# Refining a nanobody against the acetyltransferase YwnH

A glutamine on a helix, its amide able both to donate and to accept hydrogen bonds, marked the modelled binding site on YwnH, a putative phosphinothricin acetyltransferase from Neisseriaceae. Around it lay a mix of acidic, polar and hydrophobic side chains.

Target sequence: MILSLATREELPEIVSIYNSTVASRQVTADLQPVTVAQREAWFQAHQRKNRPLYVLKDVSGCVIAWSSFSDYYPRAAYDRTAEISIYVHEQQRGKGLGRLVLTQMLERAPQLGIHKITAVIFAHNQPSLSLFEQFGFEQWGFLPQVCEWDNVLADIIILGKTV

Starting nanobody sequence: QVQLVESGGALVQPGGSLRLSCAASGFTLKNYYTRWYRQAPGKEREWVAGMVKNGAYISYEDSVKGRFTISRDDARNTVYLQMNSLKPEDTAVYYCNVLGPGSYWGQGTQVTVSS

In silico complex, binder last:
């Protein structure tokens, strides 16, 4: 299976996969599901050559995972540093798709002019931390208690890799 | 200084059980994320289990789910790994690790599962 560039027709499936992670409080700092309309500007921002949005599809054409390179910070000096996101359909977990996606993202990063990749992960998201650590990502930052919901204070780990 | 000391590794027959301990000094374990890793001969170190600071979330690598249990005794400042239904493929050096502003490791304890 090979990553392909996302089309607008696939955006609802991308949003659905993203929203499936919101309630768990394990993956995203968004506290409410997002709408497709709310993600339109985000979709357009990934039409840039060096900030792609990819999907992985099954044989039926259903989106089973997606991944993106986004701006780490929107200033010119950071142009060669991108933040990676990987999302796997909840029914597709445990099948090695996260490893497959991350492999292909790392292979493509140099061709996109990306020199540094960051991954911003809740410290309590142990499976995600483990996945990235297996690919040589290292802890570049620890942000204590920067996220808060329902009297919970959550820490953020910034993992990084040079490519 | 942070110090982590694993113990409890042994030679055991397939189907057996072991309880590993990781005693912490120099900090309070409940204020840190705790993880167990293992490294088999000739293989890379792999994550096995993790527990968040307040114990609210616990997660396991798929091959050990239902057989291994991570727990913590705050009064003893010690994290445990209960390993049941042990298989030869569980043979490894087991390491505990804490996560916070840095990442710290113990020295490891050997678990060998063989007839």
């Amino acid at each position: 299976m090979i990553l392909s560039l996302a089309t607008r027709e696939e955006l609802p499936e991308i949003v659905s996969i993203y929203n499936s992670t919101v309630a768990s409080r394990q993956v995203t700092a968004d506290l409410q599901p997002v709408t497709v309309a709310q993600r339109e500007a985000w979709f357009q921002a990934h039409q840039r050559k060096n900030r792609p949005l990819y999907v992985l599809k099954d044989v039926s054409g259903c989106v089973i995972a997606w991944s993106s390179f986004s701006d780490y910070y929107p200033r010119a000096a950071y142009d060669r540093t991108a933040e990676i996101s990987i999302y796997v359909h909840e029914q597709q977990r445990g099948k090695g798709l996260g490893r497959l996606v991350l492999t292909q993202m790392l292979e493509r990063a140099p061709q996109l002019g990306i020199h540094k990749i960051t991954a911003v992960i809740f410290a309590h998201n142990q499976p995600s931390l483990s996945l990235f650590e297996q690919f040589g990502f290292e802890q570049w930052g620890f942000l204590p208690q920067v996220c808060e919901w329902d009297n919970v204070l959550a820490d953020i780990i910034i993992l990084g890799k040079t490519v | 200084q942070v110090q982590l000391v694993e113990s409890g590794g042994a030679l055991v027959q397939p189907g057996g059980s072991l309880r590993l301990s990781c005693a912490a000094s120099g900090f309070t374990l409940k204020n840190y994320y705790t993880r167990w890793y293992r490294q088999a001969p000739g293989k890379e170190r792999e994550w096995v289990a993790g527990m968040v600071k307040n114990g609210a979330y616990i997660s396991y690598e798929d091959s050990v789910k239902g057989r291994f249990t991570i727990s913590r005794d705050d009064a003893r400042n010690t994290v445990y790994l209960q390993m049941n239904s042990l298989k030869p493929e569980d043979t490894a050096v087991y390491y505990c690790n804490v996560l916070g502003p840095g990442s710290y490791w113990g020295q490891g304890t050997q678990v060998t599962v063989s007839s």

Nothing was measured in a lab: all structures and outcomes were computed predictions. Residues were numbered sequentially along each chain, with no antibody numbering scheme.

At the start, that glutamine, the target's Gln126, lay against the binder's Arg35 and Trp47. Each candidate added one mutation to the incumbent, the best design so far, and was compared with it.

## 1. Phenylalanine in place of Tyr33

Phenylalanine in place of Tyr33, in the binder's CDR1, gave a poorer predicted binder than the incumbent. The tyrosine had rested against the target's Ala123, His124 and Asp155 and hydrogen-bonded to that aspartate. The candidate had no reliable pose, but since phenylalanine lacks only the hydroxyl, losing that bond was a plausible cause.

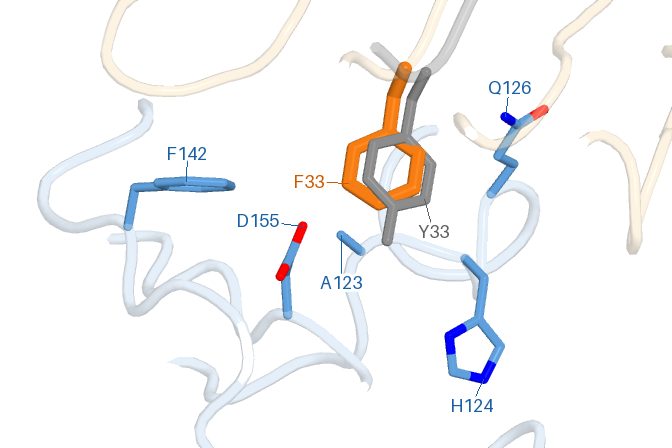
Phenylalanine (orange) in place of the binder's Tyr33 (gray), with target residues including Ala123, His124 and Asp155 in blue. These views use one predicted model apiece and draw its polar contacts as dashes; only those that persist from model to model count as bonds in the text.

## 2. Isoleucine in place of Tyr33

When binding was modelled with isoleucine in place of the binder's Tyr33, the result was a large loss. The new contacts could not be established. Isoleucine lacks the flat ring as well as the hydroxyl and fared worse than phenylalanine, suggesting that the ring's fit against the target's Ala123 and His124 also mattered.

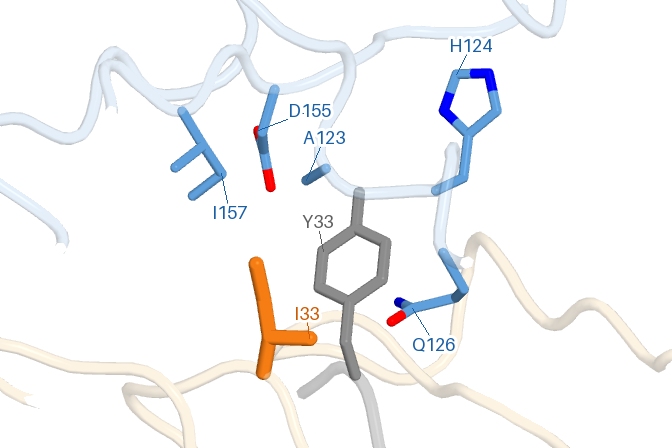
Isoleucine in place of the binder's Tyr33, with the target's Ala123, His124 and Asp155.

## 3. Arginine in place of Gly100

With arginine in place of Gly100, in the binder's CDR3, predicted affinity declined sharply. The glycine backbone had hydrogen-bonded to the target's Gln139, while the binder's adjacent Pro101 met the target's Phe142. A long, charged side chain may have crowded this close approach, although no dependable pose emerged to confirm it.

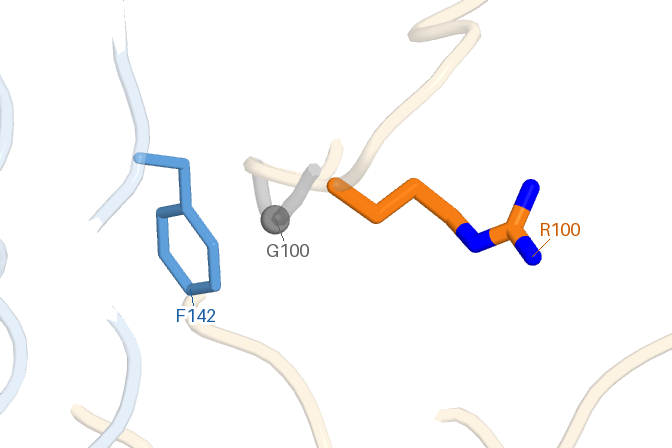
Arginine in place of the binder's Gly100, overlaid on the incumbent's pose, with the target's Phe142.

## 4. Threonine in place of Arg35

Threonine in place of Arg35, in the nanobody's CDR1, was expected to make a much poorer binder. The arginine had lain along the target's Gln126 and formed a salt bridge with its Glu133. The candidate's placement was uncertain, but short, neutral threonine could supply neither the reach nor the charge, which probably explained the loss.

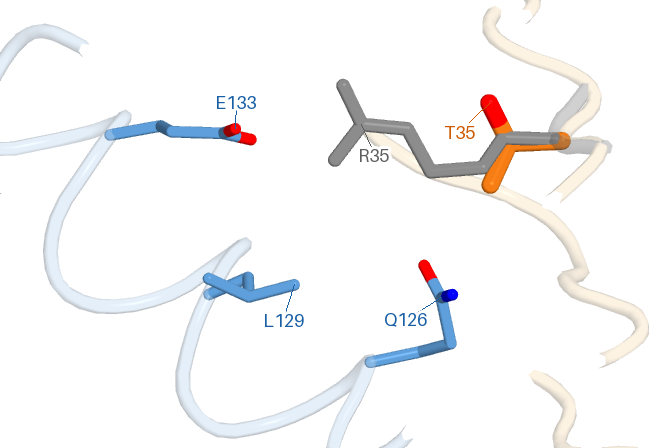
Threonine in place of the binder's Arg35, overlaid on the incumbent's pose, with the target's Gln126, Leu129 and Glu133.

## 5. Arginine in place of Lys53

For arginine in place of Lys53, in the binder's CDR2, computed binding came out about level with the incumbent. Both side chains formed a salt bridge with the target's Asp155, so either positive group seemed to serve. Elsewhere, the binder's Leu99 lost contact with the target's Ile157. The lysine was retained.

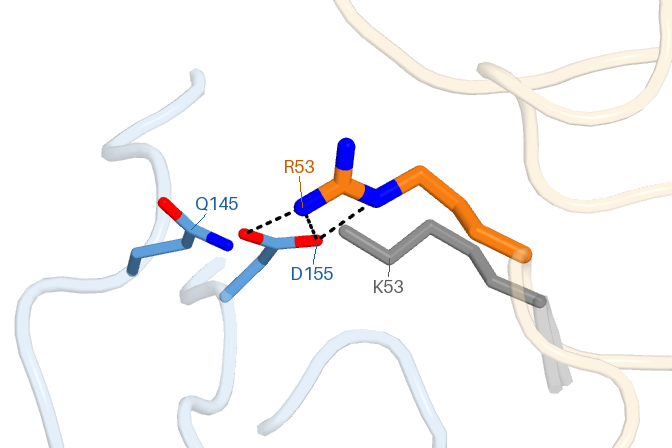
Arginine in place of the binder's Lys53, with the target's Gln145 and Asp155.

## 6. Isoleucine in place of Gly100

With isoleucine in place of the binder's Gly100, predicted affinity declined. The pose was too uncertain to show whether the backbone bond to the target's Gln139 survived. Because isoleucine is uncharged, bulk or reduced backbone freedom seemed a likelier problem at this position than charge alone.

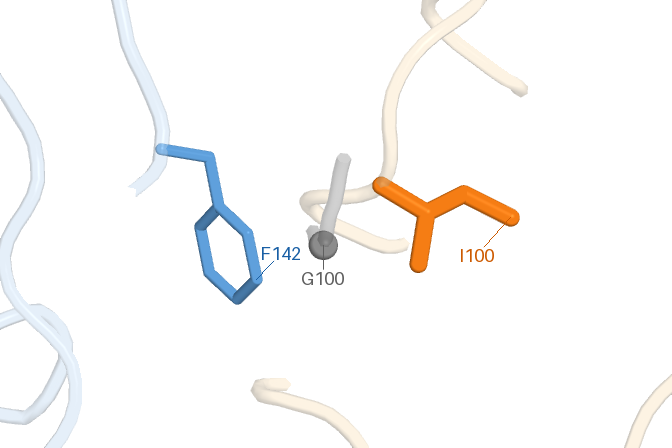
Isoleucine in place of the binder's Gly100, overlaid on the incumbent's pose, with the target's Phe142.

## 7. Asparagine in place of Arg35

Asparagine in place of the nanobody's Arg35 gave a far poorer predicted binder. No trustworthy arrangement of the complex emerged. Asparagine can form hydrogen bonds, but polarity alone was apparently no substitute for arginine's salt bridge to the target's Glu133.

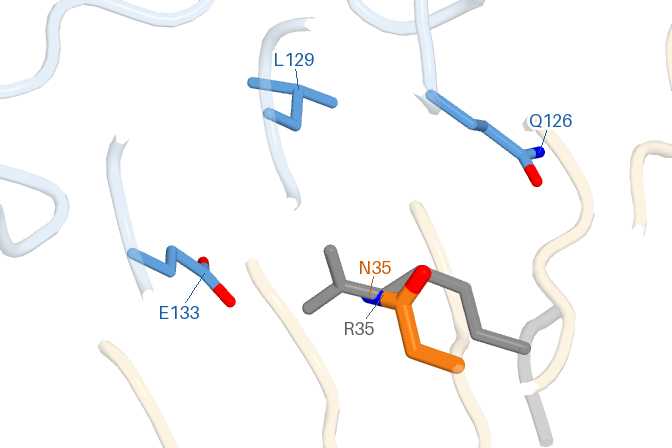
Asparagine in place of the binder's Arg35, with the target's Gln126, Leu129 and Glu133.

## 8. Asparagine in place of Gly100

Modelled binding with asparagine in place of the binder's Gly100 showed a loss. Asparagine often tolerates backbone shapes typical of glycine, so the result hinted that there was little room for a side chain near the target's Gln139, though the pose remained unresolved. The starting design was still the incumbent.

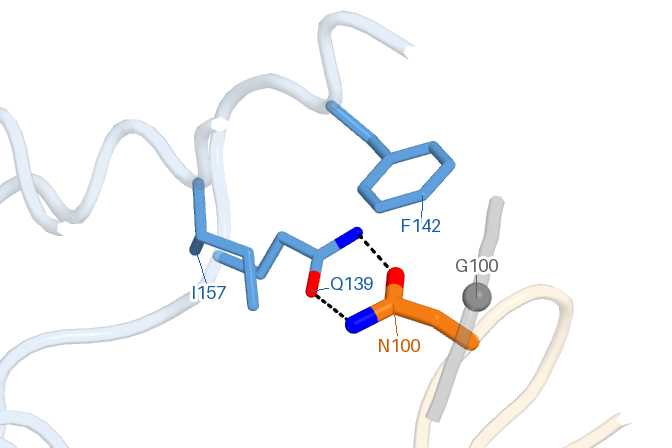
Asparagine in place of the binder's Gly100, with the target's Gln139, Phe142 and Ile157.

## 9. Valine in place of Ser59

With valine in place of Ser59, in the binder's CDR2, predicted affinity improved. Serine had only grazed the target's Gln126 and Pro127, whereas valine settled against that proline. Its methyl groups probably suited the nonpolar ring better than a hydroxyl had. This candidate became the incumbent.

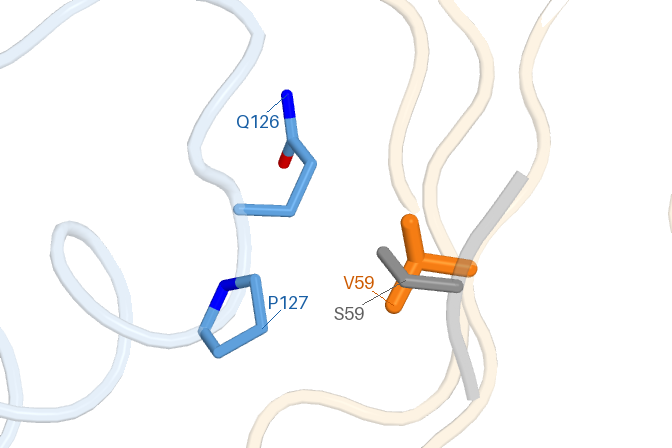
Valine in place of the binder's Ser59, with the target's Gln126 and Pro127.

## 10. Tyrosine in place of Leu99

Tyrosine in place of Leu99, in the nanobody's CDR3, was expected to make a better binder. Leucine had leaned on the target's Ile157. Tyrosine kept that contact, extended across the target's Ala123, Gln126 and Leu129, and hydrogen-bonded to Gln126 and the backbone of Ala123. The binder's Trp47 also gained a hydrogen bond to that glutamine.

A broad ring with a polar tip appeared well matched to this partly hydrophobic, partly polar patch. The mutation was carried forward alongside Val59.

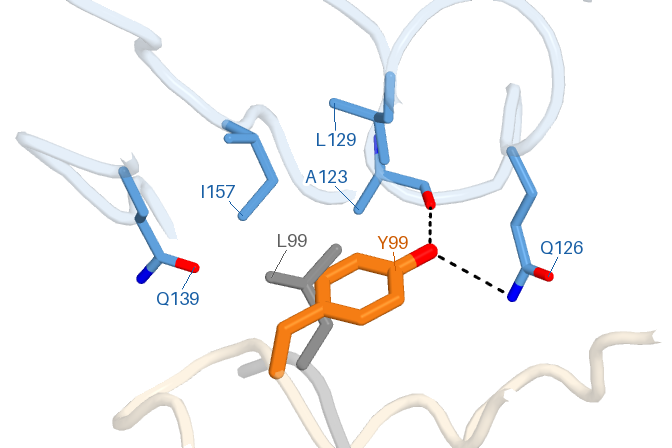
Tyrosine in place of the binder's Leu99, with the target's Ala123, Gln126, Leu129 and Ile157.

## 11. Asparagine in place of Val52

For asparagine in place of Val52, in the binder's CDR2, computed binding showed a gain. Valine had pressed against the target's His124, which asparagine merely brushed, but the backbone of the binder's neighbouring Met51 gained a hydrogen bond to the target's Gln126. The benefit may therefore have come indirectly, through a small adjustment of the loop. The mutation was kept.

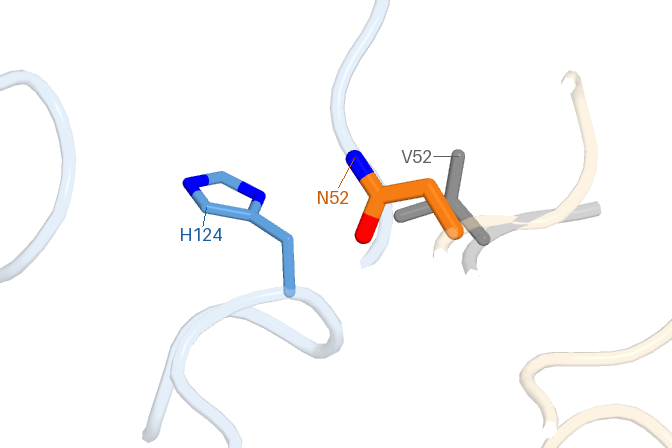
Asparagine in place of the binder's Val52, with the target's His124.

## 12. Glycine in place of Tyr57

With glycine in place of Tyr57, also in the binder's CDR2, predicted affinity rose. The tyrosine had touched and hydrogen-bonded to the target's Gln26, outside the main site. Glycine made no lasting contact, and the binder's Val59 lost its hold on the target's Pro127. These lost contacts did not explain the gain. The candidate became the incumbent.

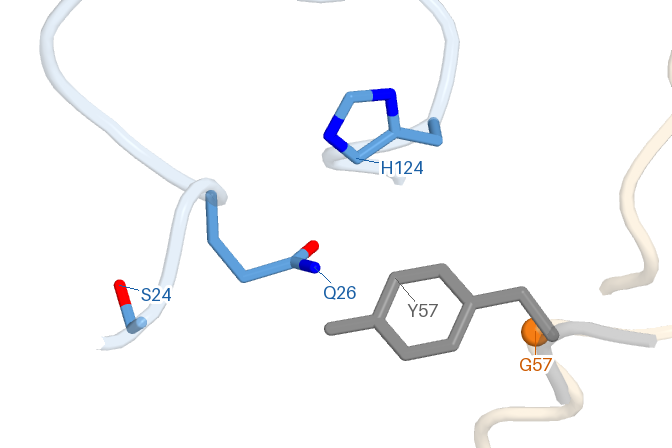
Glycine in place of the binder's Tyr57, with the target's Ser24, Gln26 and His124.

## 13. Tyrosine in place of Arg35

Tyrosine in place of the nanobody's Arg35 gave a much poorer predicted binder. The ring lay against the target's Gln126 and Leu129, with a hydrogen bond to its Ala123 backbone, but this position's salt bridge to the target's Glu133 was gone. The binder's Thr34 and Trp47 lost hydrogen bonds to the target's Gln126, and the binder's Tyr37 lost its bond to the glutamate.

New contacts elsewhere, including a salt bridge from the binder's Arg45 to the same glutamate, did not compensate. Taken with threonine and asparagine, the result suggested a need for a long, positive side chain at precisely this position.

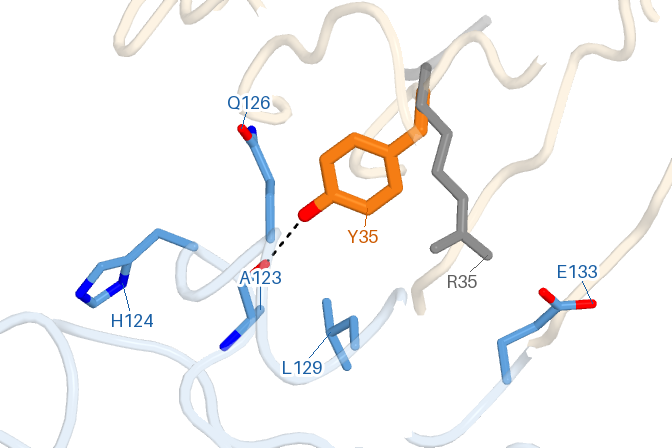
Tyrosine in place of the binder's Arg35, with the target's Ala123, Gln126, Leu129 and Glu133.

## 14. Histidine in place of Gly100

When binding was modelled with histidine in place of the binder's Gly100, the result was a large loss. Histidine met the target's Phe142 but gave up glycine's backbone bond to the target's Gln139. The binder's Thr34 and Tyr99 lost hydrogen bonds to the target's Gln126, and the binder's Tyr33 no longer rested against the target's Asp155. Making room for a side chain seemed to disturb the wider interface.

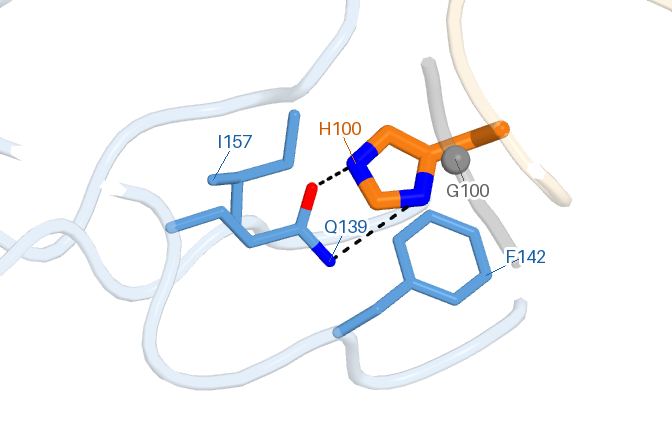
Histidine in place of the binder's Gly100, with the target's Gln139, Phe142 and Ile157.

## 15. Serine in place of Gly50

With serine in place of Gly50, in the binder's CDR2, predicted affinity fell. Serine pressed against the target's Gln126, which glycine had scarcely reached. The binder's Thr34 and Trp47 lost their hydrogen bonds to that glutamine, and the tryptophan also parted from the target's Ser130. Even this small side chain may have taken space the glutamine needed, and the glycine stayed.

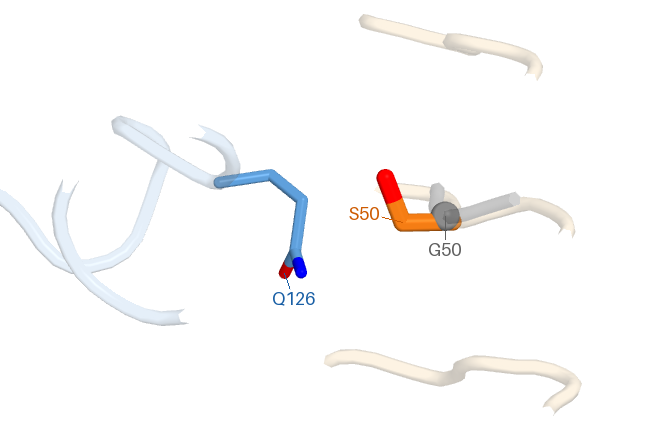
Serine in place of the binder's Gly50, with the target's Gln126.

## The resulting design

The best design was candidate 12, carrying Val59, Tyr99, Asn52 and Gly57. It was predicted to bind far better than the starting nanobody, with moderate confidence in the modelled interface. In the final model, the binder's Asn52 rested against the target's His124, and the binder's Val59 against the target's Gln126, so these contacts varied somewhat between models.

Final sequence: QVQLVESGGALVQPGGSLRLSCAASGFTLKNYYTRWYRQAPGKEREWVAGMNKNGAGIVYEDSVKGRFTISRDDARNTVYLQMNSLKPEDTAVYYCNVYGPGSYWGQGTQVTVSS

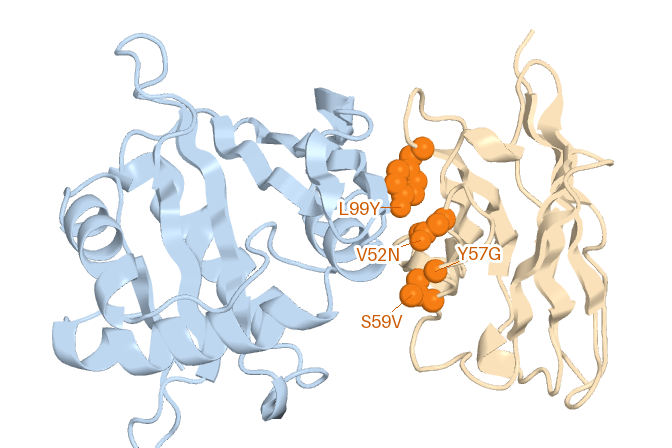
The whole final complex, with the target in pale blue, the binder in pale orange and the side chains that differed from the start as orange spheres.

## What this target wanted from a binder

The predictions favored surrounding the target's Gln126 with hydrogen-bond partners: the binder's Trp47 and Tyr99 and the backbones of its Thr34 and Met51. They also favored positive charges opposite the target's acids, with arginine at binder position 35 facing Glu133, and lysine or arginine at position 53 facing Asp155.

Tyrosine, offering both a ring and a hydroxyl, was preferred at binder positions 33 and 99. In CDR2, the predictions favored nonpolar valine at 59 and, for less clear reasons, asparagine at 52 and glycine at 57.

They argued against neutral replacements for the binder's Arg35, removing the hydroxyl or ring of its Tyr33, and adding side chains at its Gly50 or Gly100, where leaving space appeared to be worth more than making an extra contact.